# Side-chain edits in a nanobody designed against SepF

Target, cell division protein SepF from Methanomicrobia: MANKGIIGKLFGSKPADGLDDYTEINLEEIEEAQGSGPAETYVRVGELASLGQIPELKREIYNGNIVIADITPIKGDSLTRDRALKDLKQVALDVSGDIAMINDNQVVVTPMSIKIDRTKFTSK

Starting nanobody, numbered sequentially rather than by an antibody scheme: EVQLVESGGGLVQAGGSLRLSCAASGSISSVNYIGWYRQAPGKQRVVVASIYGNGILGYSNSVKGRFTISRDNAKNTVYLQMNSLKPEDTAVYYCWLPFEDDSSYWGQGTQVTVSS

All structures and binding effects described here were predicted by computation, and none was measured in the laboratory.

## The CDR loops around target Y62

The first variant carried the binder edits Y52N and N54D, and its predicted affinity fell far below that of the starting design. In CDR2, Y52 had lain against target Y62, N63, G64, P111 and M112, while N54 had hydrogen-bonded to the backbone of target E40 and N63. The variant had no reliable pose. Plausibly, asparagine was too small to replace the ring, or aspartate, which lacks a side-chain donor, could not replace the amide.

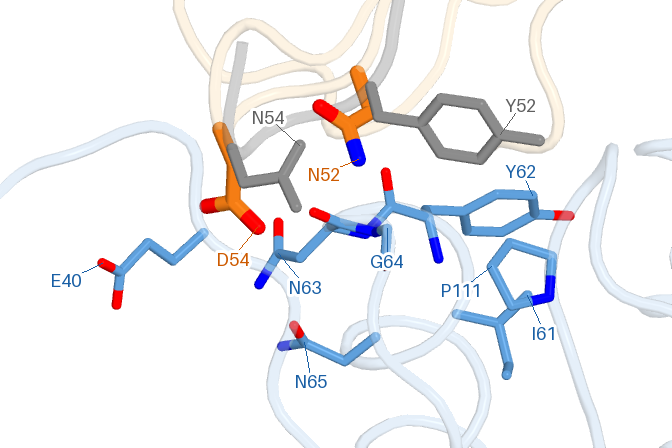
Y52N and N54D laid onto the earlier pose near target E40, Y62 and N63, with old side chains gray, new ones orange and target residues blue. Only one of the repeated predictions is pictured each time, with dashes for its possible hydrogen bonds; the text follows the consensus of the predictions, so the two can differ.

Given G53N and P98L, binding was expected to be greatly diminished. Binder G53 had formed a main-chain hydrogen bond with target Y62, and P98 in CDR3 had rested against the same residue. Replacing glycine and proline can alter loop shape, but the variant could not be placed with enough confidence to tell.

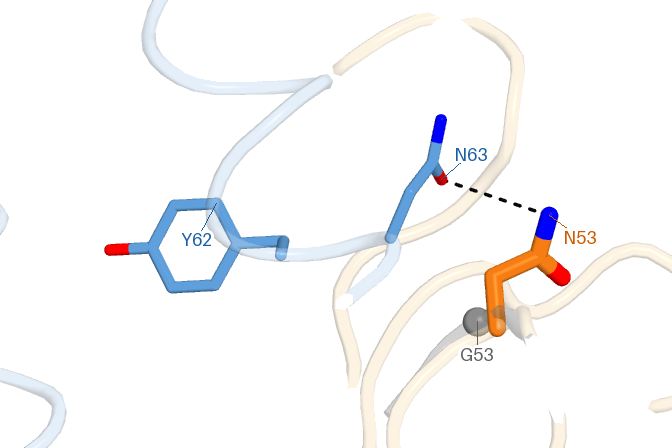
G53N beside target Y62 and N63.

With Y33I and D102W, modelled binding deteriorated sharply against the starting design. Binder Y33 in CDR1 had contacted target Y62 and V95, whereas D102 in CDR3 had only grazed target K58. Loss of the tyrosine ring was a plausible cause, although no trustworthy pose emerged.

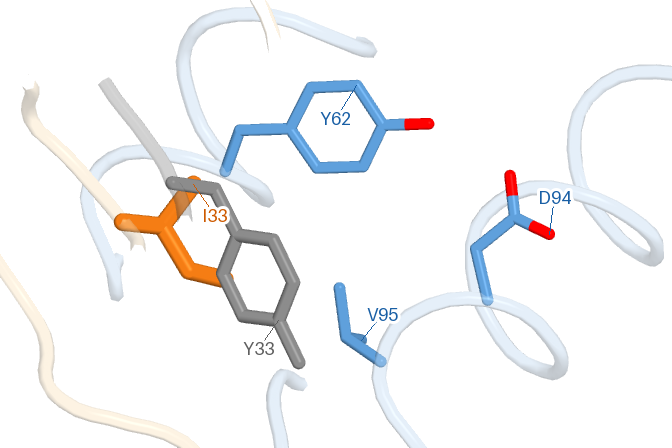
Y33I near target Y62, D94 and V95.

N32I and W96R, in CDR1 and CDR3, were predicted to favor binding, and this variant became the working design. Binder I32 settled against target R59 and Y62, which asparagine had scarcely reached. W96 had leaned on target Y62 and D94, whereas R96 formed a salt bridge with D94. In the binder framework, Y37 gained a hydrogen bond to D94 and V47 reached target V95. Both nonpolar packing and charge pairing may have contributed.

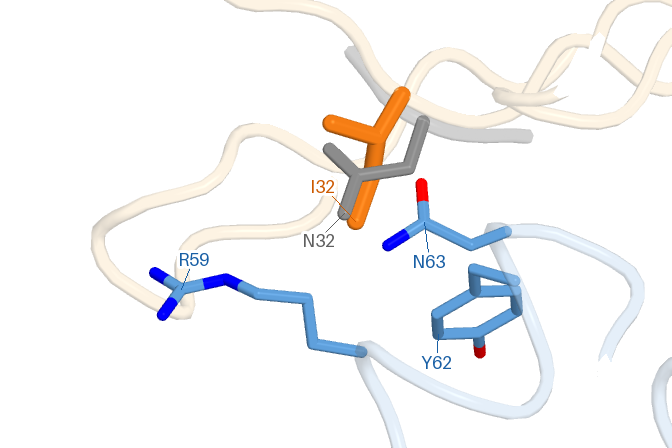
N32I beside target R59, Y62 and N63.

## The surface from target Y62 to M112

For Y52F and P98Y, predicted affinity improved over the working design, and both edits were kept. Binder F52 gave up the tyrosine's hydrogen bond to the target M112 backbone but lay against Y62, G64, V95, P111 and M112, a largely nonpolar patch suited to a phenyl ring. Y98 preserved the proline's contact with target Y62. Binder N54 added contacts with target E40 and G64, and binder D102 formed a salt bridge with target R59, although Y37 lost its new hydrogen bond.

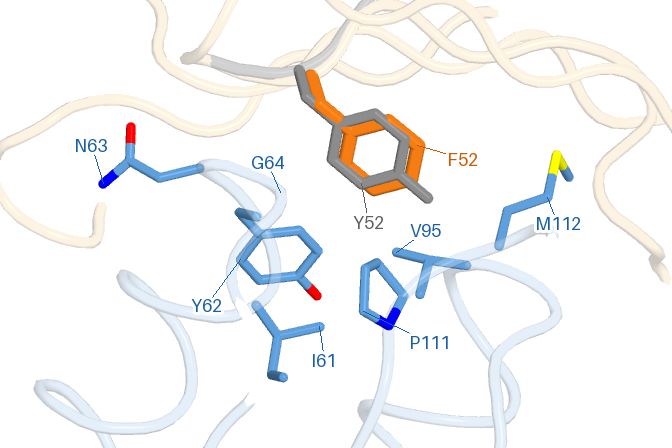
Y52F among target Y62, G64, V95, P111 and M112.

Given F52I and Y59F, weaker binding was expected. Of the target patch covered by F52, isoleucine retained only V95, and binder V47 lost target V95 and S96. Binder position 59 stayed peripheral, brushing target S96 instead of M112. Reduced packing may have outweighed the new contacts between binder Y33 and target D94.

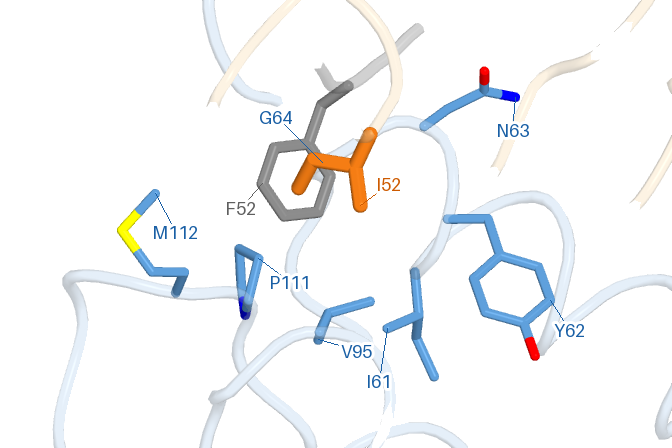
F52I with target Y62, G64, V95, P111 and M112.

With Y33F and S50Y, computed binding deteriorated greatly relative to the working design. Binder F33 still met target Y62 and V95. Y50 pressed against target M112, which serine had hardly touched, while binder F52 lost that contact. Competition for M112 or the missing hydroxyl at position 33 may have mattered, but the contacts did not explain so large a decline.

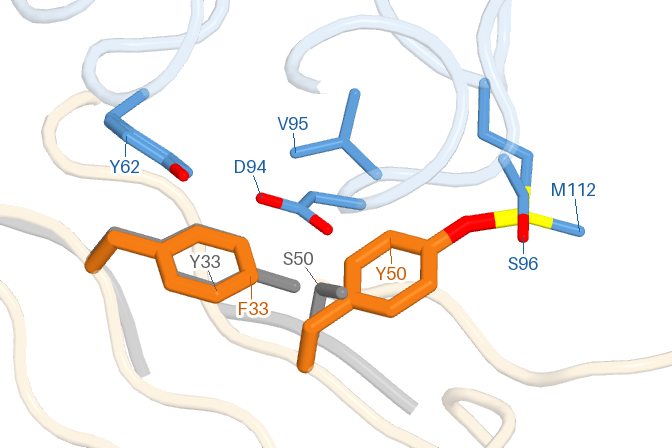
Y33F and S50Y near target Y62, V95 and M112.

Y33L and N54Q, in CDR1 and CDR2, were predicted to disfavor binding strongly. Leucine maintained the contacts with target Y62 and V95. Binder N54, however, had hydrogen-bonded to target T41 and the backbone of E40, N63 and G64, and Q54 kept only the main-chain bond to N63. The extra methylene probably moved the amide out of register, although Y33L may have shared the cost.

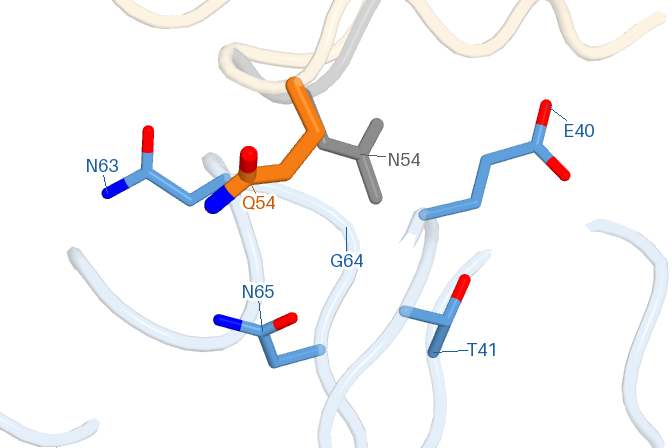
N54Q beside target E40, T41, N63 and G64.

For Y33G and G58L, predicted affinity declined steeply from the working design. Glycine removed the ring that had covered target Y62 and V95, and leucine added bulk where binder G58 had just reached target M112. No dependable pose was obtained, so attributing the decline to the missing ring remained an inference.

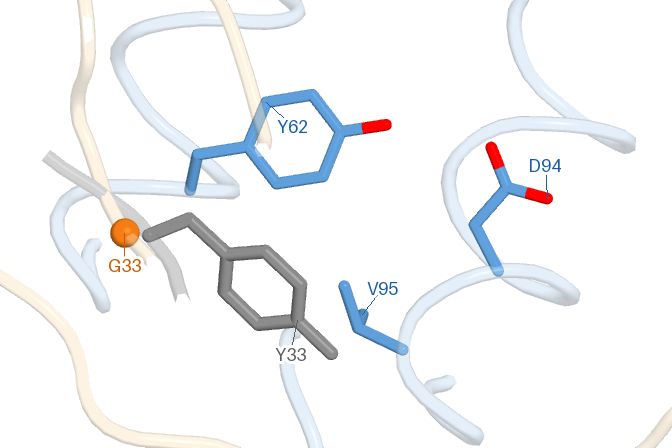
Y33G laid onto the earlier pose, near target Y62, D94 and V95.

Given S50F and Y59L, binding was expected to be essentially unaltered, and the working design was retained. Binder F50 engaged target V95, S96 and M112, well beyond the serine's light touch on M112, while position 59 stayed marginal. Binder V47 lost V95 and S96, so the ring may have replaced existing packing rather than added to it.

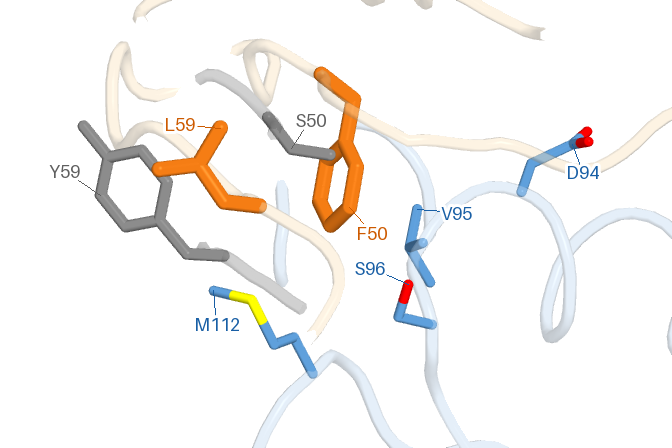
S50F and Y59L near target V95, S96 and M112.

## CDR3 and CDR2 along target K58 to G64

With F52V and Y98N, modelled binding fell far below that of the working design. Binder V52 contacted target N63, G64 and V95 but no longer Y62, P111 or M112, and N98 only skimmed Y62. Withdrawing both rings from target Y62 at once was a likely source of the loss.

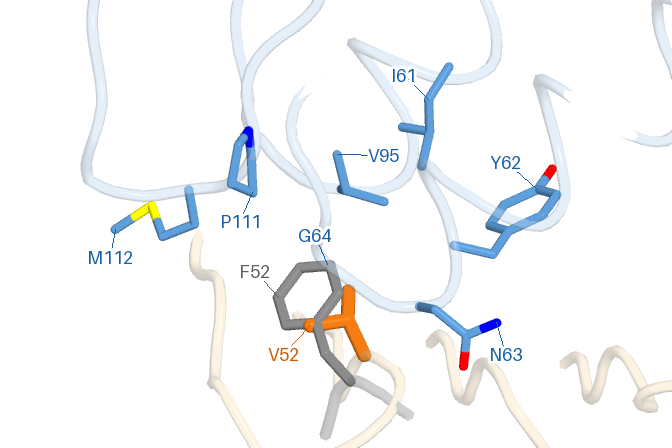
F52V among target Y62, N63, G64, V95 and M112.

Y59F and Y98G, in CDR2 and CDR3, were predicted to disfavor binding. Binder position 59 remained at the fringe near target M112, whereas G98 made no lasting contact in place of the ring that had rested on target Y62. Because position 59 had accepted leucine in an earlier neutral pair, Y98G was the likelier cause.

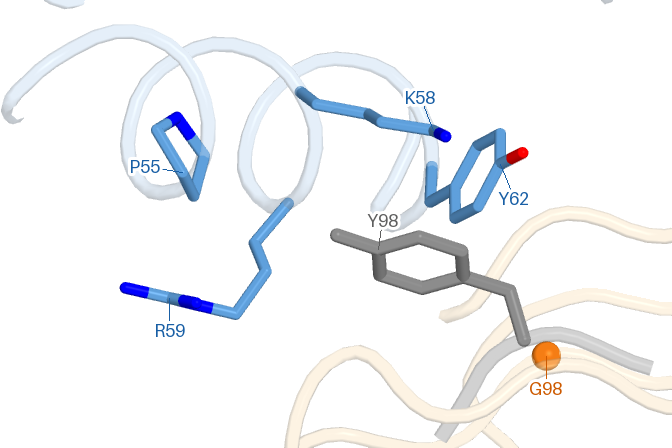
Y98G near target P55, K58, R59 and Y62.

For G53D and N54Q, predicted affinity showed a large decline from the working design. Binder D53 kept the main-chain bond to target Y62 and added contact with N63. Q54 lost the asparagine's hydrogen-bond network and merely brushed target A39 and N63. This again suggested that the site suited the shorter amide, although a penalty from the aspartate could not be excluded.

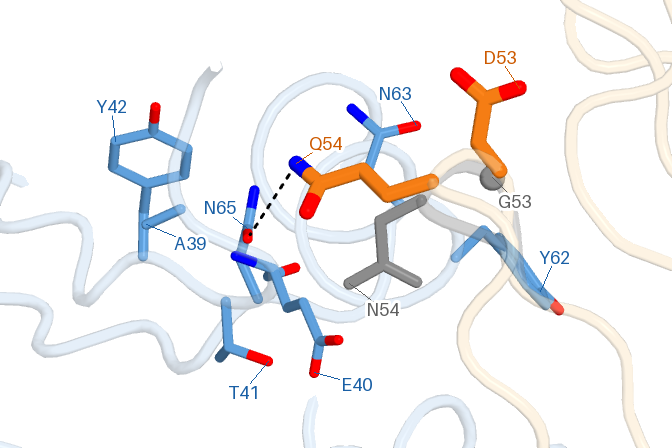
N54Q and G53D near target A39, E40, T41, Y62 and N63.

## The flanks at target D94, R59 and S113

Given G58K and R96W, little change in binding was expected, and neither edit was kept. Restoring binder W96 exchanged the salt bridge to target D94 and a hydrogen bond to Y62 for packing against Y62. Binder K58 lay along target M112 and S113, where glycine had offered almost nothing. A gain at one site may have offset a loss at the other.

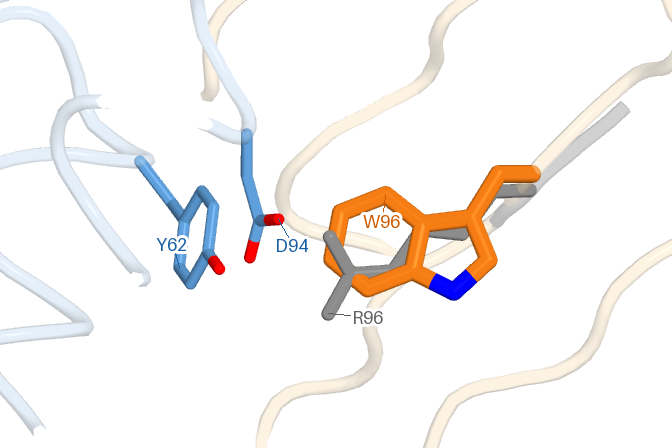
R96W beside target Y62 and D94.

With I32S and Y98F, computed binding deteriorated severely. Binder I32 had contacted target R59, Y62 and N63, but serine made only glancing contact with the latter two. F98 still rested on target Y62. The contacts thus pointed to lost packing at position 32, without ruling out a role for the Y98 hydroxyl.

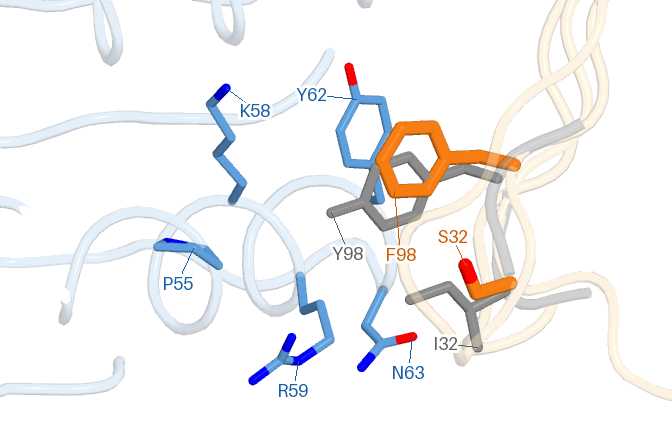
Y98F and I32S near target K58, R59, Y62 and N63.

F52T and D102S, in CDR2 and CDR3, had a roughly neutral predicted influence on binding and were not carried forward. Binder T52 retained only target G64 from the broad phenylalanine footprint, and S102 replaced the salt bridge to target R59 with a hydrogen bond. The contacts did not explain this tolerance, which argued against a strict need for a ring at position 52.

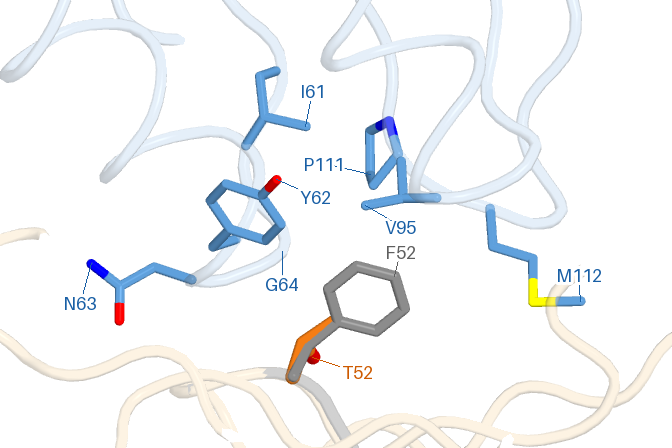
F52T with target Y62, G64, V95, P111 and M112.

For I56Y and G58W, predicted affinity improved over the working design, and both edits were kept. Binder I56 had hardly reached target E40 and T41, whereas Y56 lay against M112. W58 extended the glycine's faint contact across target S96, M112 and S113 and hydrogen-bonded to S113. Aromatic cover around the methionine apparently outweighed the loss of some binder N54 contacts and of the salt bridge from binder D102 to target R59.

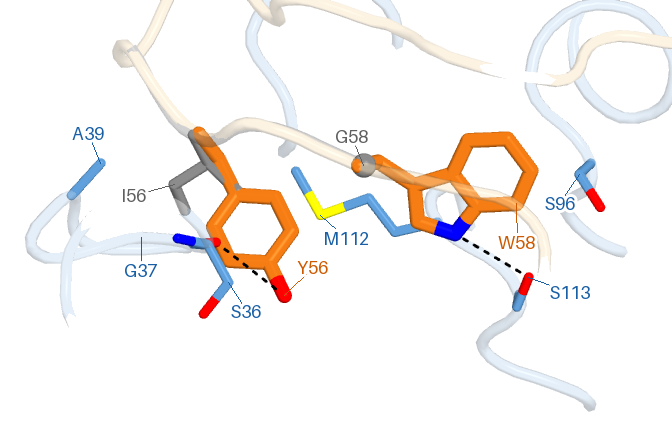
I56Y and G58W near target S96, M112 and S113, with the old binder laid onto the new pose.

## The interface as a whole

The best design combined N32I, Y52F, I56Y, G58W, W96R and P98Y. Its predicted binding was far better than that of the start, and its interface was modelled with confidence.

Final nanobody: EVQLVESGGGLVQAGGSLRLSCAASGSISSVIYIGWYRQAPGKQRVVVASIFGNGYLWYSNSVKGRFTISRDNAKNTVYLQMNSLKPEDTAVYYCRLYFEDDSSYWGQGTQVTVSS

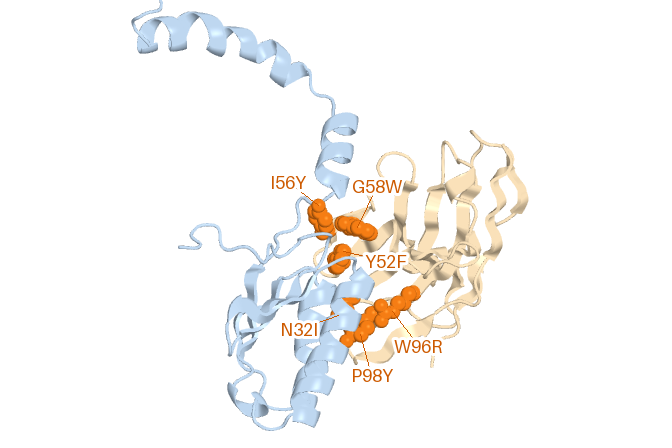
The whole final complex, with the target pale blue, the binder pale orange and side chains that differ from the start shown as orange spheres.

Because edits always came in pairs, preferences at single positions were inferred. The predictions favored a binder that surrounded target Y62 with nonpolar and aromatic side chains, supplied by I32, Y33, F52 and Y98, and covered target M112 with large rings at positions 56 and 58. Between these patches, they favored binder G53 and the short amide of N54 for hydrogen bonding to the target backbone. Target D94 was served by a hydrogen bond from binder Y37 and the positive charge of R96, although tryptophan at 96 was tolerated alongside G58K. Binder V47 added nonpolar contact at target V95 and S96.

The predictions disfavored every pair that replaced binder Y33, G53 or N54, even conservatively, as well as those that shrank I32 or Y98. Smaller residues at position 52 usually accompanied a decline, the exception being threonine paired with D102S, and added bulk at position 50 brought no gain. Overall, they favored preserving the CDR2 hydrogen bonds while enlarging the nonpolar surface that met target Y62 and M112.